The binder covers a patch of the predicted DNA-binding transcriptional regulator AlpA, from Nitrosomonadales, made of helical surface, part of a strand and neighbouring loops. The patch offers a tryptophan, a proline and a pair of serines, among charged and other polar side chains.

Target sequence: MQLNIQTRTTTFLRLPKVREIAGGVASSTIWGWVKAGKFPKPIKLSENCTAWKAADVEAWAQDRIAASQDAEV

Starting minibinder, 72 residues: SEFEFIAAFRQAGEQEDAREIKRLLKLFLKNGMRSARARREFRNALLKHKEFIDENQELHELSEAAMKALAQ

In silico complex, binder last:
């Protein structure tokens, strides 16, 4: 049963990976969405390291996919 | 001096010292920079460390303001 182990192998995502998951958008776009409450807020792992919980980014992506499917008629 | 400021900024960038980068960006935004050569060198230093700077929301926003000021 590897599910629990693999769900913890990528716990945090840094901005470059977050940008890639969001479709290659600019850093300013991610920060603009955070400011507007449209993207999960990151956490500070240390004073010099900001990251997102991978689960939060995944949930956001699934919500975007679901919203796109509902909007198509 | 403007050269000493740029040297301090480059060192902070190499050390990935977010607190010092923030301090220096705020100082630039407050005082400006007069020498055309210094402005070009500072712009290049900002671009060199852009990836690290962009990973911090406050540093990203300060850096964008600094780039706008340097474009004038």

At the outset, binder residues 16 to 19 meet the target loop bearing Glu47 and Asn48, while the binder's third and fourth helices lie across the target's Arg14, Pro16, Ser27, Ser28, Trp31 and Lys35. All structures and binding outcomes here are computational estimates, and none has been measured. Each candidate adds mutations to the working design, the best binder so far.

The first candidate, E16D, shortens a binder loop glutamate whose backbone hydrogen-bonds to the target's Asn48. Predicted binding is essentially unchanged, and Glu16 stays. Aspartate makes the same bond, as expected of a main-chain contact.

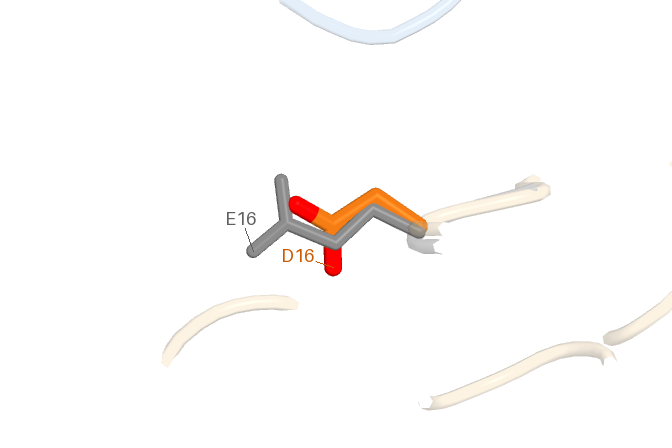
E16D, with the old side chain gray and the new one orange; target residues, blue in other close-ups, are too distant to be drawn. These views use one predicted model apiece and draw its polar contacts as dashes; some don't hold up in repeat predictions, and the text doesn't count them.

D54N and E55F remove adjacent acids from the third helix. Asp54 rests against the target's Ser27 and has a backbone hydrogen bond to Trp31, while Glu55 forms a salt bridge with Arg14 and touches Pro16. This candidate is predicted to bind far more weakly and is dropped. No reliable bound arrangement emerges, so loss of the salt bridge is only a plausible cause.

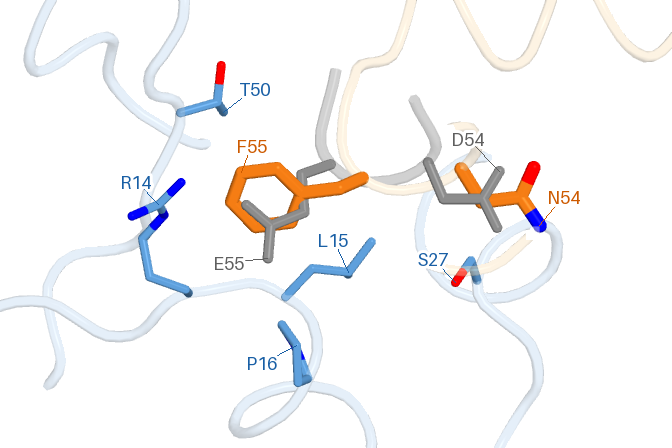
D54N and E55F, with target Arg14, Pro16 and Ser27.

In the fourth helix, Q57P and H60Y replace residues that lie against the target's Trp31, with His60 also reaching Ser27 and Ser28. The prediction hardly moves, and neither is kept. Pro57 touches Trp31 and Thr50, while Tyr60 retains Ser28 and Trp31 but loses Ser27. Continued coverage of the tryptophan may explain the tolerance.

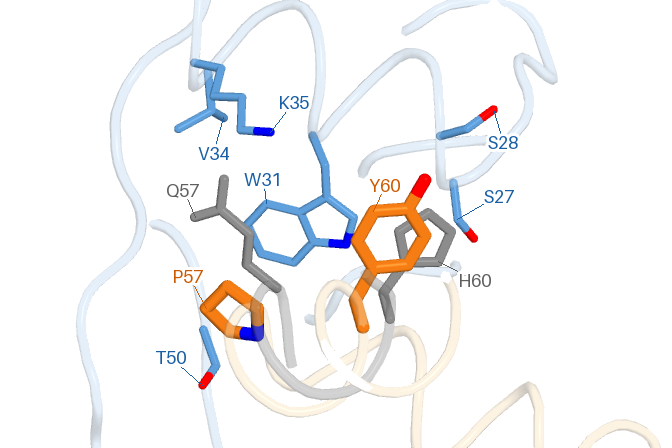
Q57P and H60Y, with target Ser27, Ser28, Trp31 and Thr50.

D54T and E55V put beta-branched residues in place of the acids facing the target's Ser27 and Arg14. Predicted binding is much weaker, and the pair is discarded. The binder cannot be placed with confidence. Lost charge and the poor helix-forming tendency of these residues could both contribute.

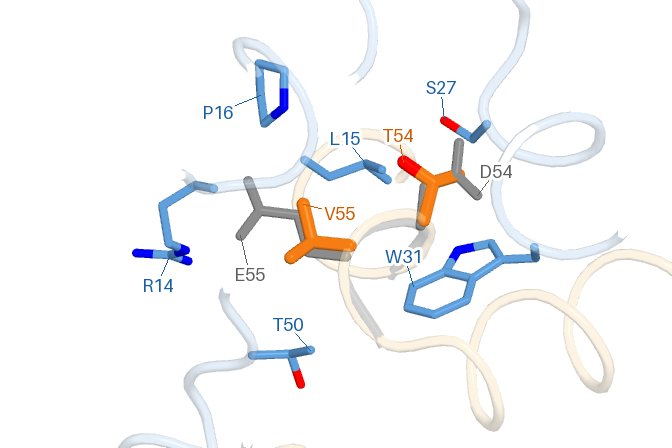
D54T and E55V laid onto the earlier design's pose, with target Arg14, Pro16, Ser27 and Trp31.

E16T alters the loop residue bonded to the target's Asn48, and D54E lengthens the acid beside Ser27. Together they leave predicted affinity about level, so the working design stands. Glu54 gains a salt bridge to the target's Arg19 and a hydrogen bond to Ser27. Losses elsewhere, including the bond from binder Ala18 to Asn48, may offset these gains.

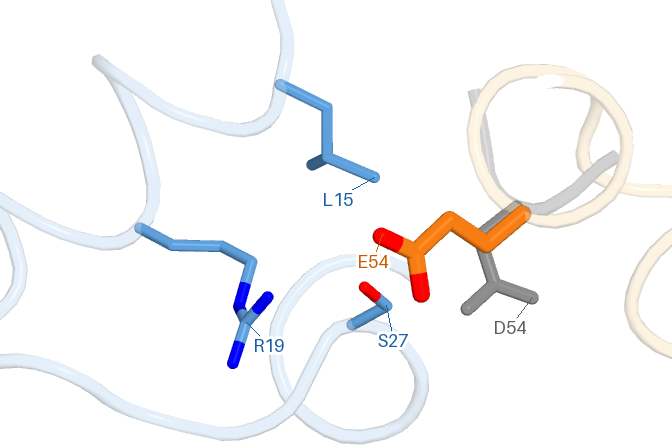
D54E, with target Leu15, Arg19 and Ser27.

Q57I swaps the glutamine on the target's Trp31 for a branched hydrocarbon. The candidate is predicted to bind about as tightly and is not adopted. Ile57 also reaches Lys35, but binder Glu16, Ala18 and Phe52 lose their hold on Asn48, perhaps cancelling a local benefit.

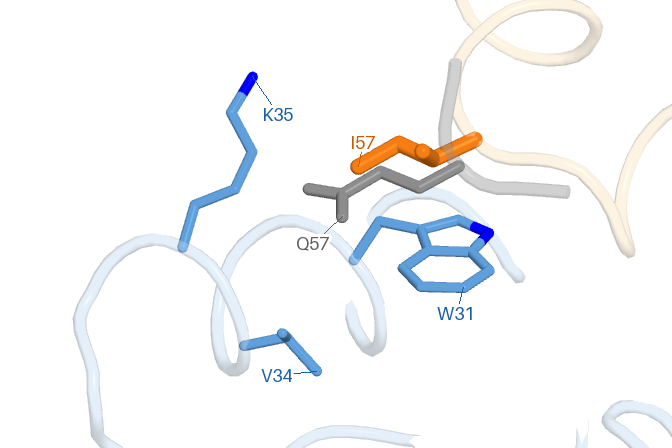
Q57I, with target Trp31, Val34 and Lys35.

D17S changes a loop residue that only grazes the target's Asn48, and Q57M replaces the same glutamine on Trp31. This pair is predicted to bind more tightly and enters the working design. Ser17 remains peripheral, whereas Met57 lies against both Trp31 and Lys35. A flexible, nonpolar methionine plausibly suits the indole ring and the lysine's hydrocarbon stem, although its effect cannot be separated from that of D17S.

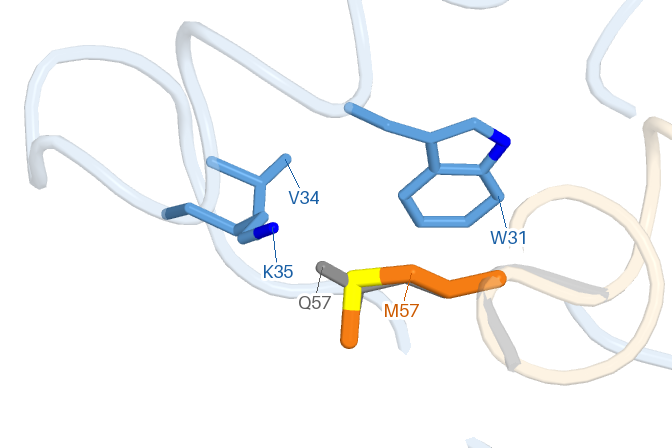
Q57M, with target Trp31, Val34 and Lys35.

E51D shortens a third-helix residue touching the target's Pro16, while N56Q lengthens a loop residue that skims Trp31, Lys44 and Thr50. Tighter binding is predicted, and both are carried forward. Asp51 has no persistent target contact, Gln56 additionally brushes Glu47, Asn48 and Cys49, and binder Arg19 settles against Glu47. Glutamine's reach may help, but these light contacts do not clearly explain the gain.

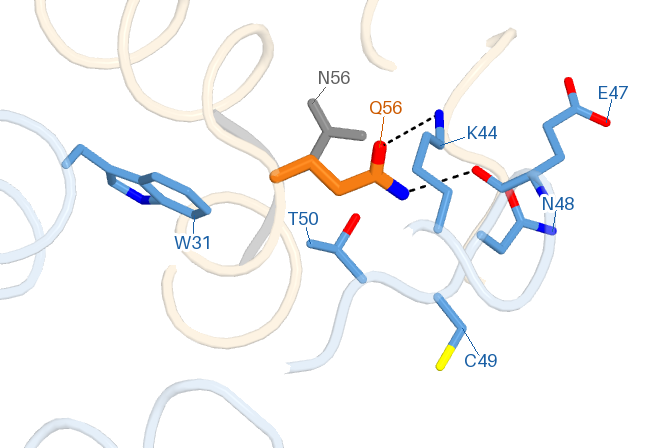
N56Q, with target Trp31, Lys44, Glu47, Asn48, Cys49 and Thr50.

E55M exchanges the glutamate on the target's Arg14 and Pro16 for an uncharged chain of similar length. The result is predicted to bind more weakly, so Glu55 remains. Methionine keeps the Pro16 contact but gives up Arg14, suggesting that nonpolar contact cannot substitute for the salt bridge.

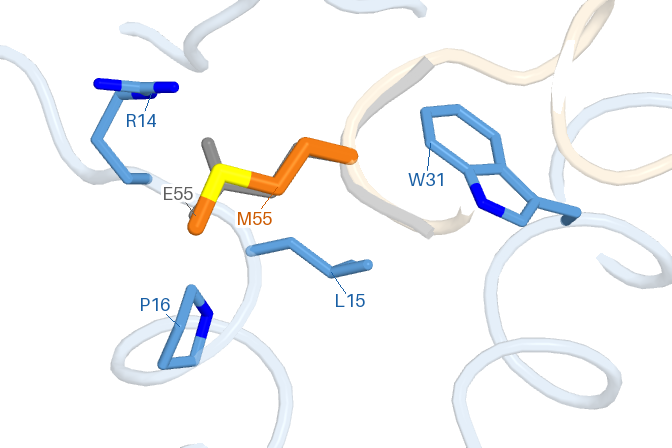
E55M, with target Arg14, Leu15 and Pro16.

E61Q neutralizes the fourth-helix glutamate that pairs with the target's Lys35. Predicted affinity falls, and the mutation is set aside. Gln61 makes no lasting contact with the target. Since the two side chains are nearly the same shape, charge is probably what matters.

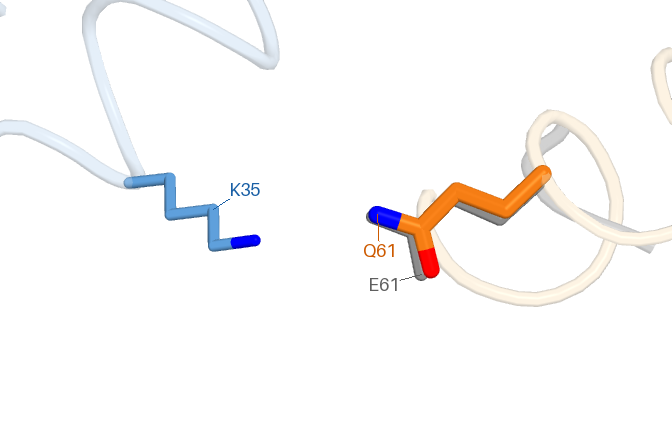
E61Q, with target Lys35.

Further along that helix, E64S trims a glutamate in glancing contact with the target's Ser28. It makes no appreciable difference to predicted binding and is not retained. Serine has no steady partner, consistent with a position at the margin of the interface.

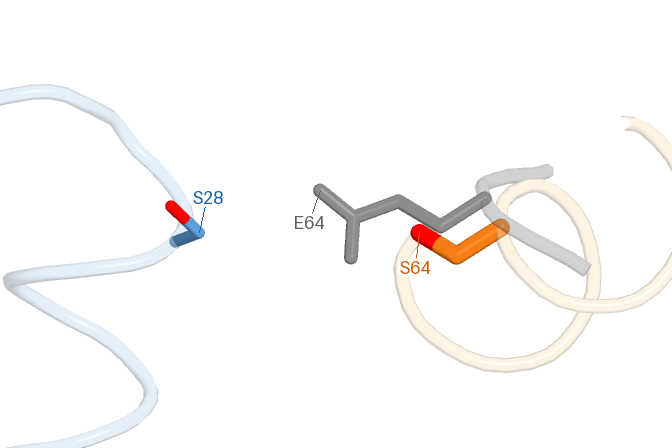
E64S, with target Ser28.

E16R reverses the charge of the residue bonded to the target's Asn48, and D54N neutralizes an aspartate that, in the working design, hydrogen-bonds to Ser27. The candidate is predicted to bind more weakly and is rejected. The backbone bonds survive, but Arg16 sits near the target's Arg14, and Asn54 loses the hydrogen bond to Ser27. Repulsion, the missing bond or both could be responsible.

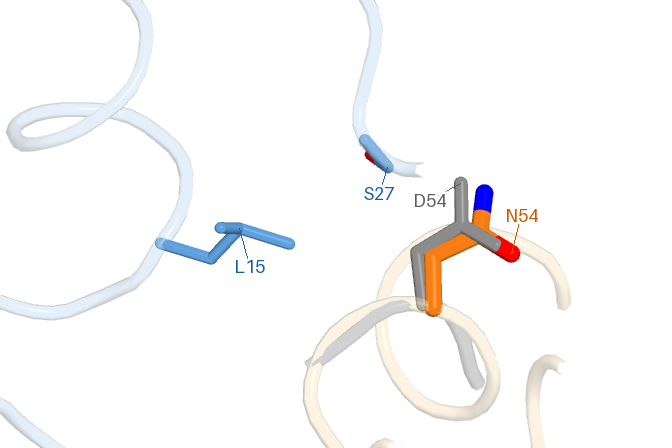
D54N, with target Leu15 and Ser27.

E16Q places a neutral amide at the same loop position beside the target's Asn48. Modelled binding holds steady, and the working design is unchanged. The backbone bond persists, suggesting that a negative charge here is dispensable.

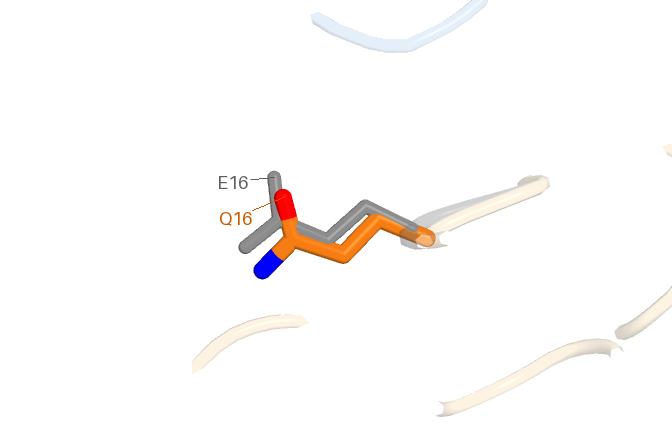
E16Q, with no target residue near enough to be drawn.

E55D keeps the charge facing the target's Arg14 but removes a methylene from the chain lying against Arg14 and Pro16. This binder is predicted to bind far more weakly and is discarded. Asp55 still forms the salt bridge, yet loses the close fit against both residues, and binder Arg19 fits less closely against Glu47. Glutamate's length thus appears to matter as well as its charge.

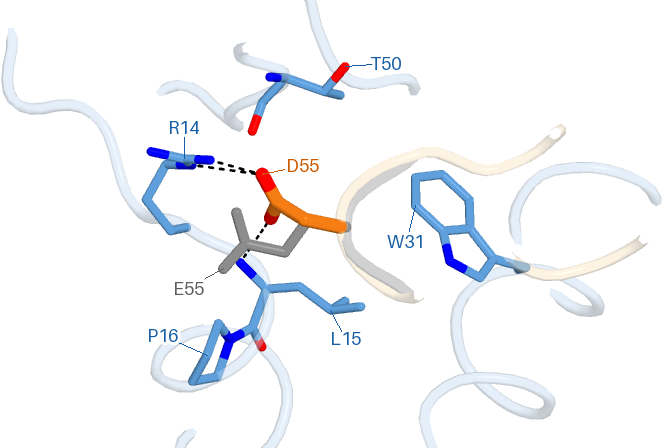
E55D, with target Arg14, Leu15 and Pro16.

S17N alters the loop residue at the fringe of the target's Asn48, and H60T removes the ring resting on Ser28 and Trp31. Predicted binding weakens sharply, and neither is kept. There is no dependable model of the complex to explain why. Given the earlier tolerance of tyrosine, loss of an aromatic ring at position 60 is a reasonable suspect, though neither mutation is tested alone.

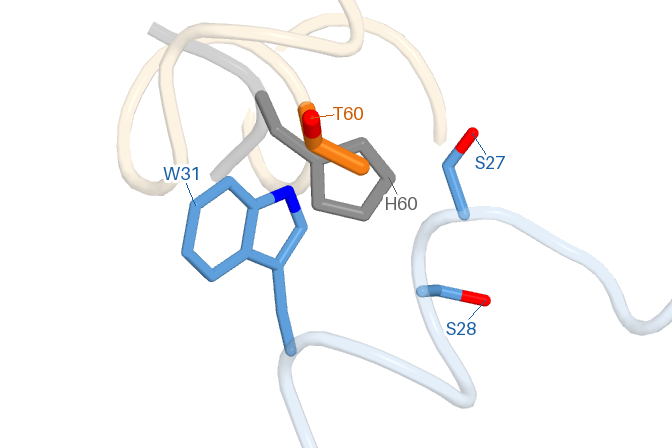
H60T, with target Ser27, Ser28 and Trp31.

A18W enlarges a second-helix alanine that touches the target's Asn48 and bonds to it through the backbone, while E64N changes the marginal residue near Ser28. The combination is predicted to bind more weakly and is dropped. Trp18 keeps the Asn48 contacts and reaches Glu47, but binder Arg19 no longer nestles against that glutamate, and Asn64 has no stable contact. The bulky indole may crowd the target loop.

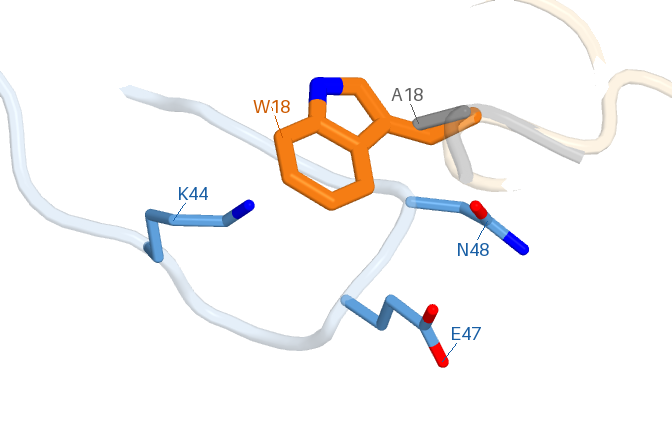
A18W, with target Lys44, Glu47 and Asn48.

A18V gives that same alanine beside the target's Asn48 a branched side chain. It is predicted to bind more tightly and joins the working design. Val18 preserves the bond and contact with Asn48, and binder Glu55 now touches Leu15, although Glu16 loses its bond to Asn48 and Phe52 and the binder's Arg19 lose close contacts with that loop. Valine may fill the space better, but the contacts alone do not account for the improvement.

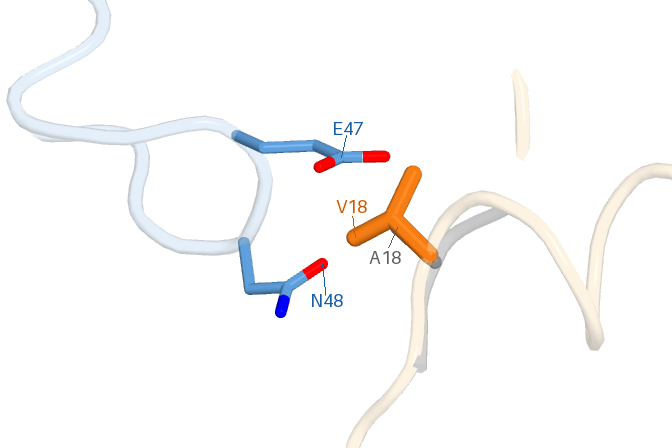
A18V, with target Glu47 and Asn48.

M57A cuts the methionine spanning the target's Trp31 and Lys35 back to a methyl group. A large loss of affinity is predicted, so Met57 stays. Alanine still touches Trp31 but no longer reaches Lys35, supporting the idea that methionine's larger nonpolar surface contributes substantially.

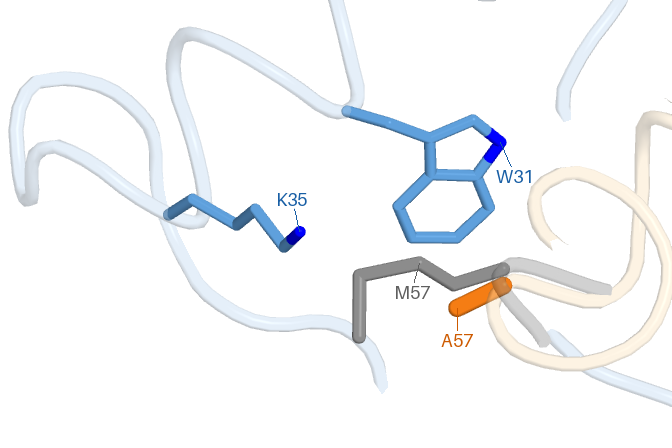
M57A, with target Trp31 and Lys35.

E16K reverses the charge of a residue now only brushing the target's Asn48, and D54S shrinks the aspartate against Ser27. This candidate is predicted to bind more weakly and is not carried forward. Lys16 remains peripheral, while Ser54 keeps the backbone bond to Trp31 but loses Ser27. That loss, or a more positive binder facing basic target residues, may be the cause.

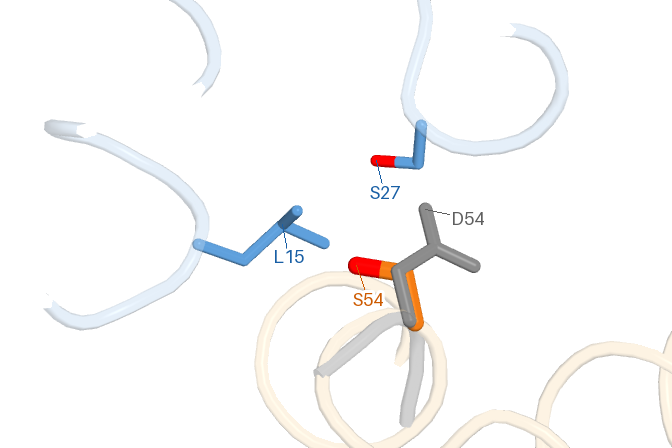
D54S, with target Leu15 and Ser27.

The best design overall carries D17S, A18V, E51D, N56Q and Q57M, and is predicted to bind far more tightly than the starting binder. Its interface is modelled with confidence and includes a hydrogen bond from Gln56 to the target's Thr50.

Final sequence: SEFEFIAAFRQAGEQESVREIKRLLKLFLKNGMRSARARREFRNALLKHKDFIDEQMELHELSEAAMKALAQ

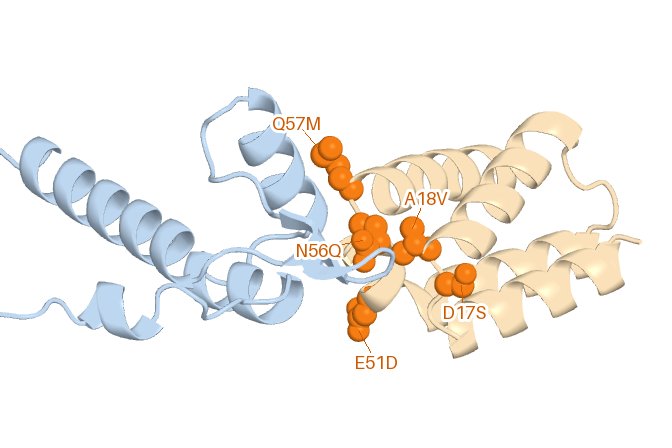
The final complex, with the target pale blue, the binder pale orange and the side chains that differ from the start as orange spheres.

For this target, the predictions favor a binder that covers Trp31 and pairs acids with the nearby basic residues. Binder position 55 calls for glutamate, with the charge to engage Arg14 and the length to lie against Pro16, and position 61 for an acid facing Lys35. Over the tryptophan, they favor methionine at 57 and probably an aromatic ring at 60. Position 54 seems best as an acid reaching Ser27, although it is only ever changed alongside another residue. Toward the target's Glu47, Asn48 and Thr50, the favored design presents Arg19, a compact Val18 and Gln56 respectively.

Binder positions 16 and 64 tolerate some neutral polar replacements. The predictions argue against shortening Glu55, neutralizing Glu55 or Glu61, and truncating Met57. With less certainty, because the evidence comes from paired mutations, they also discourage a positive charge at 16, a bulky ring at 18 and a small side chain at 60.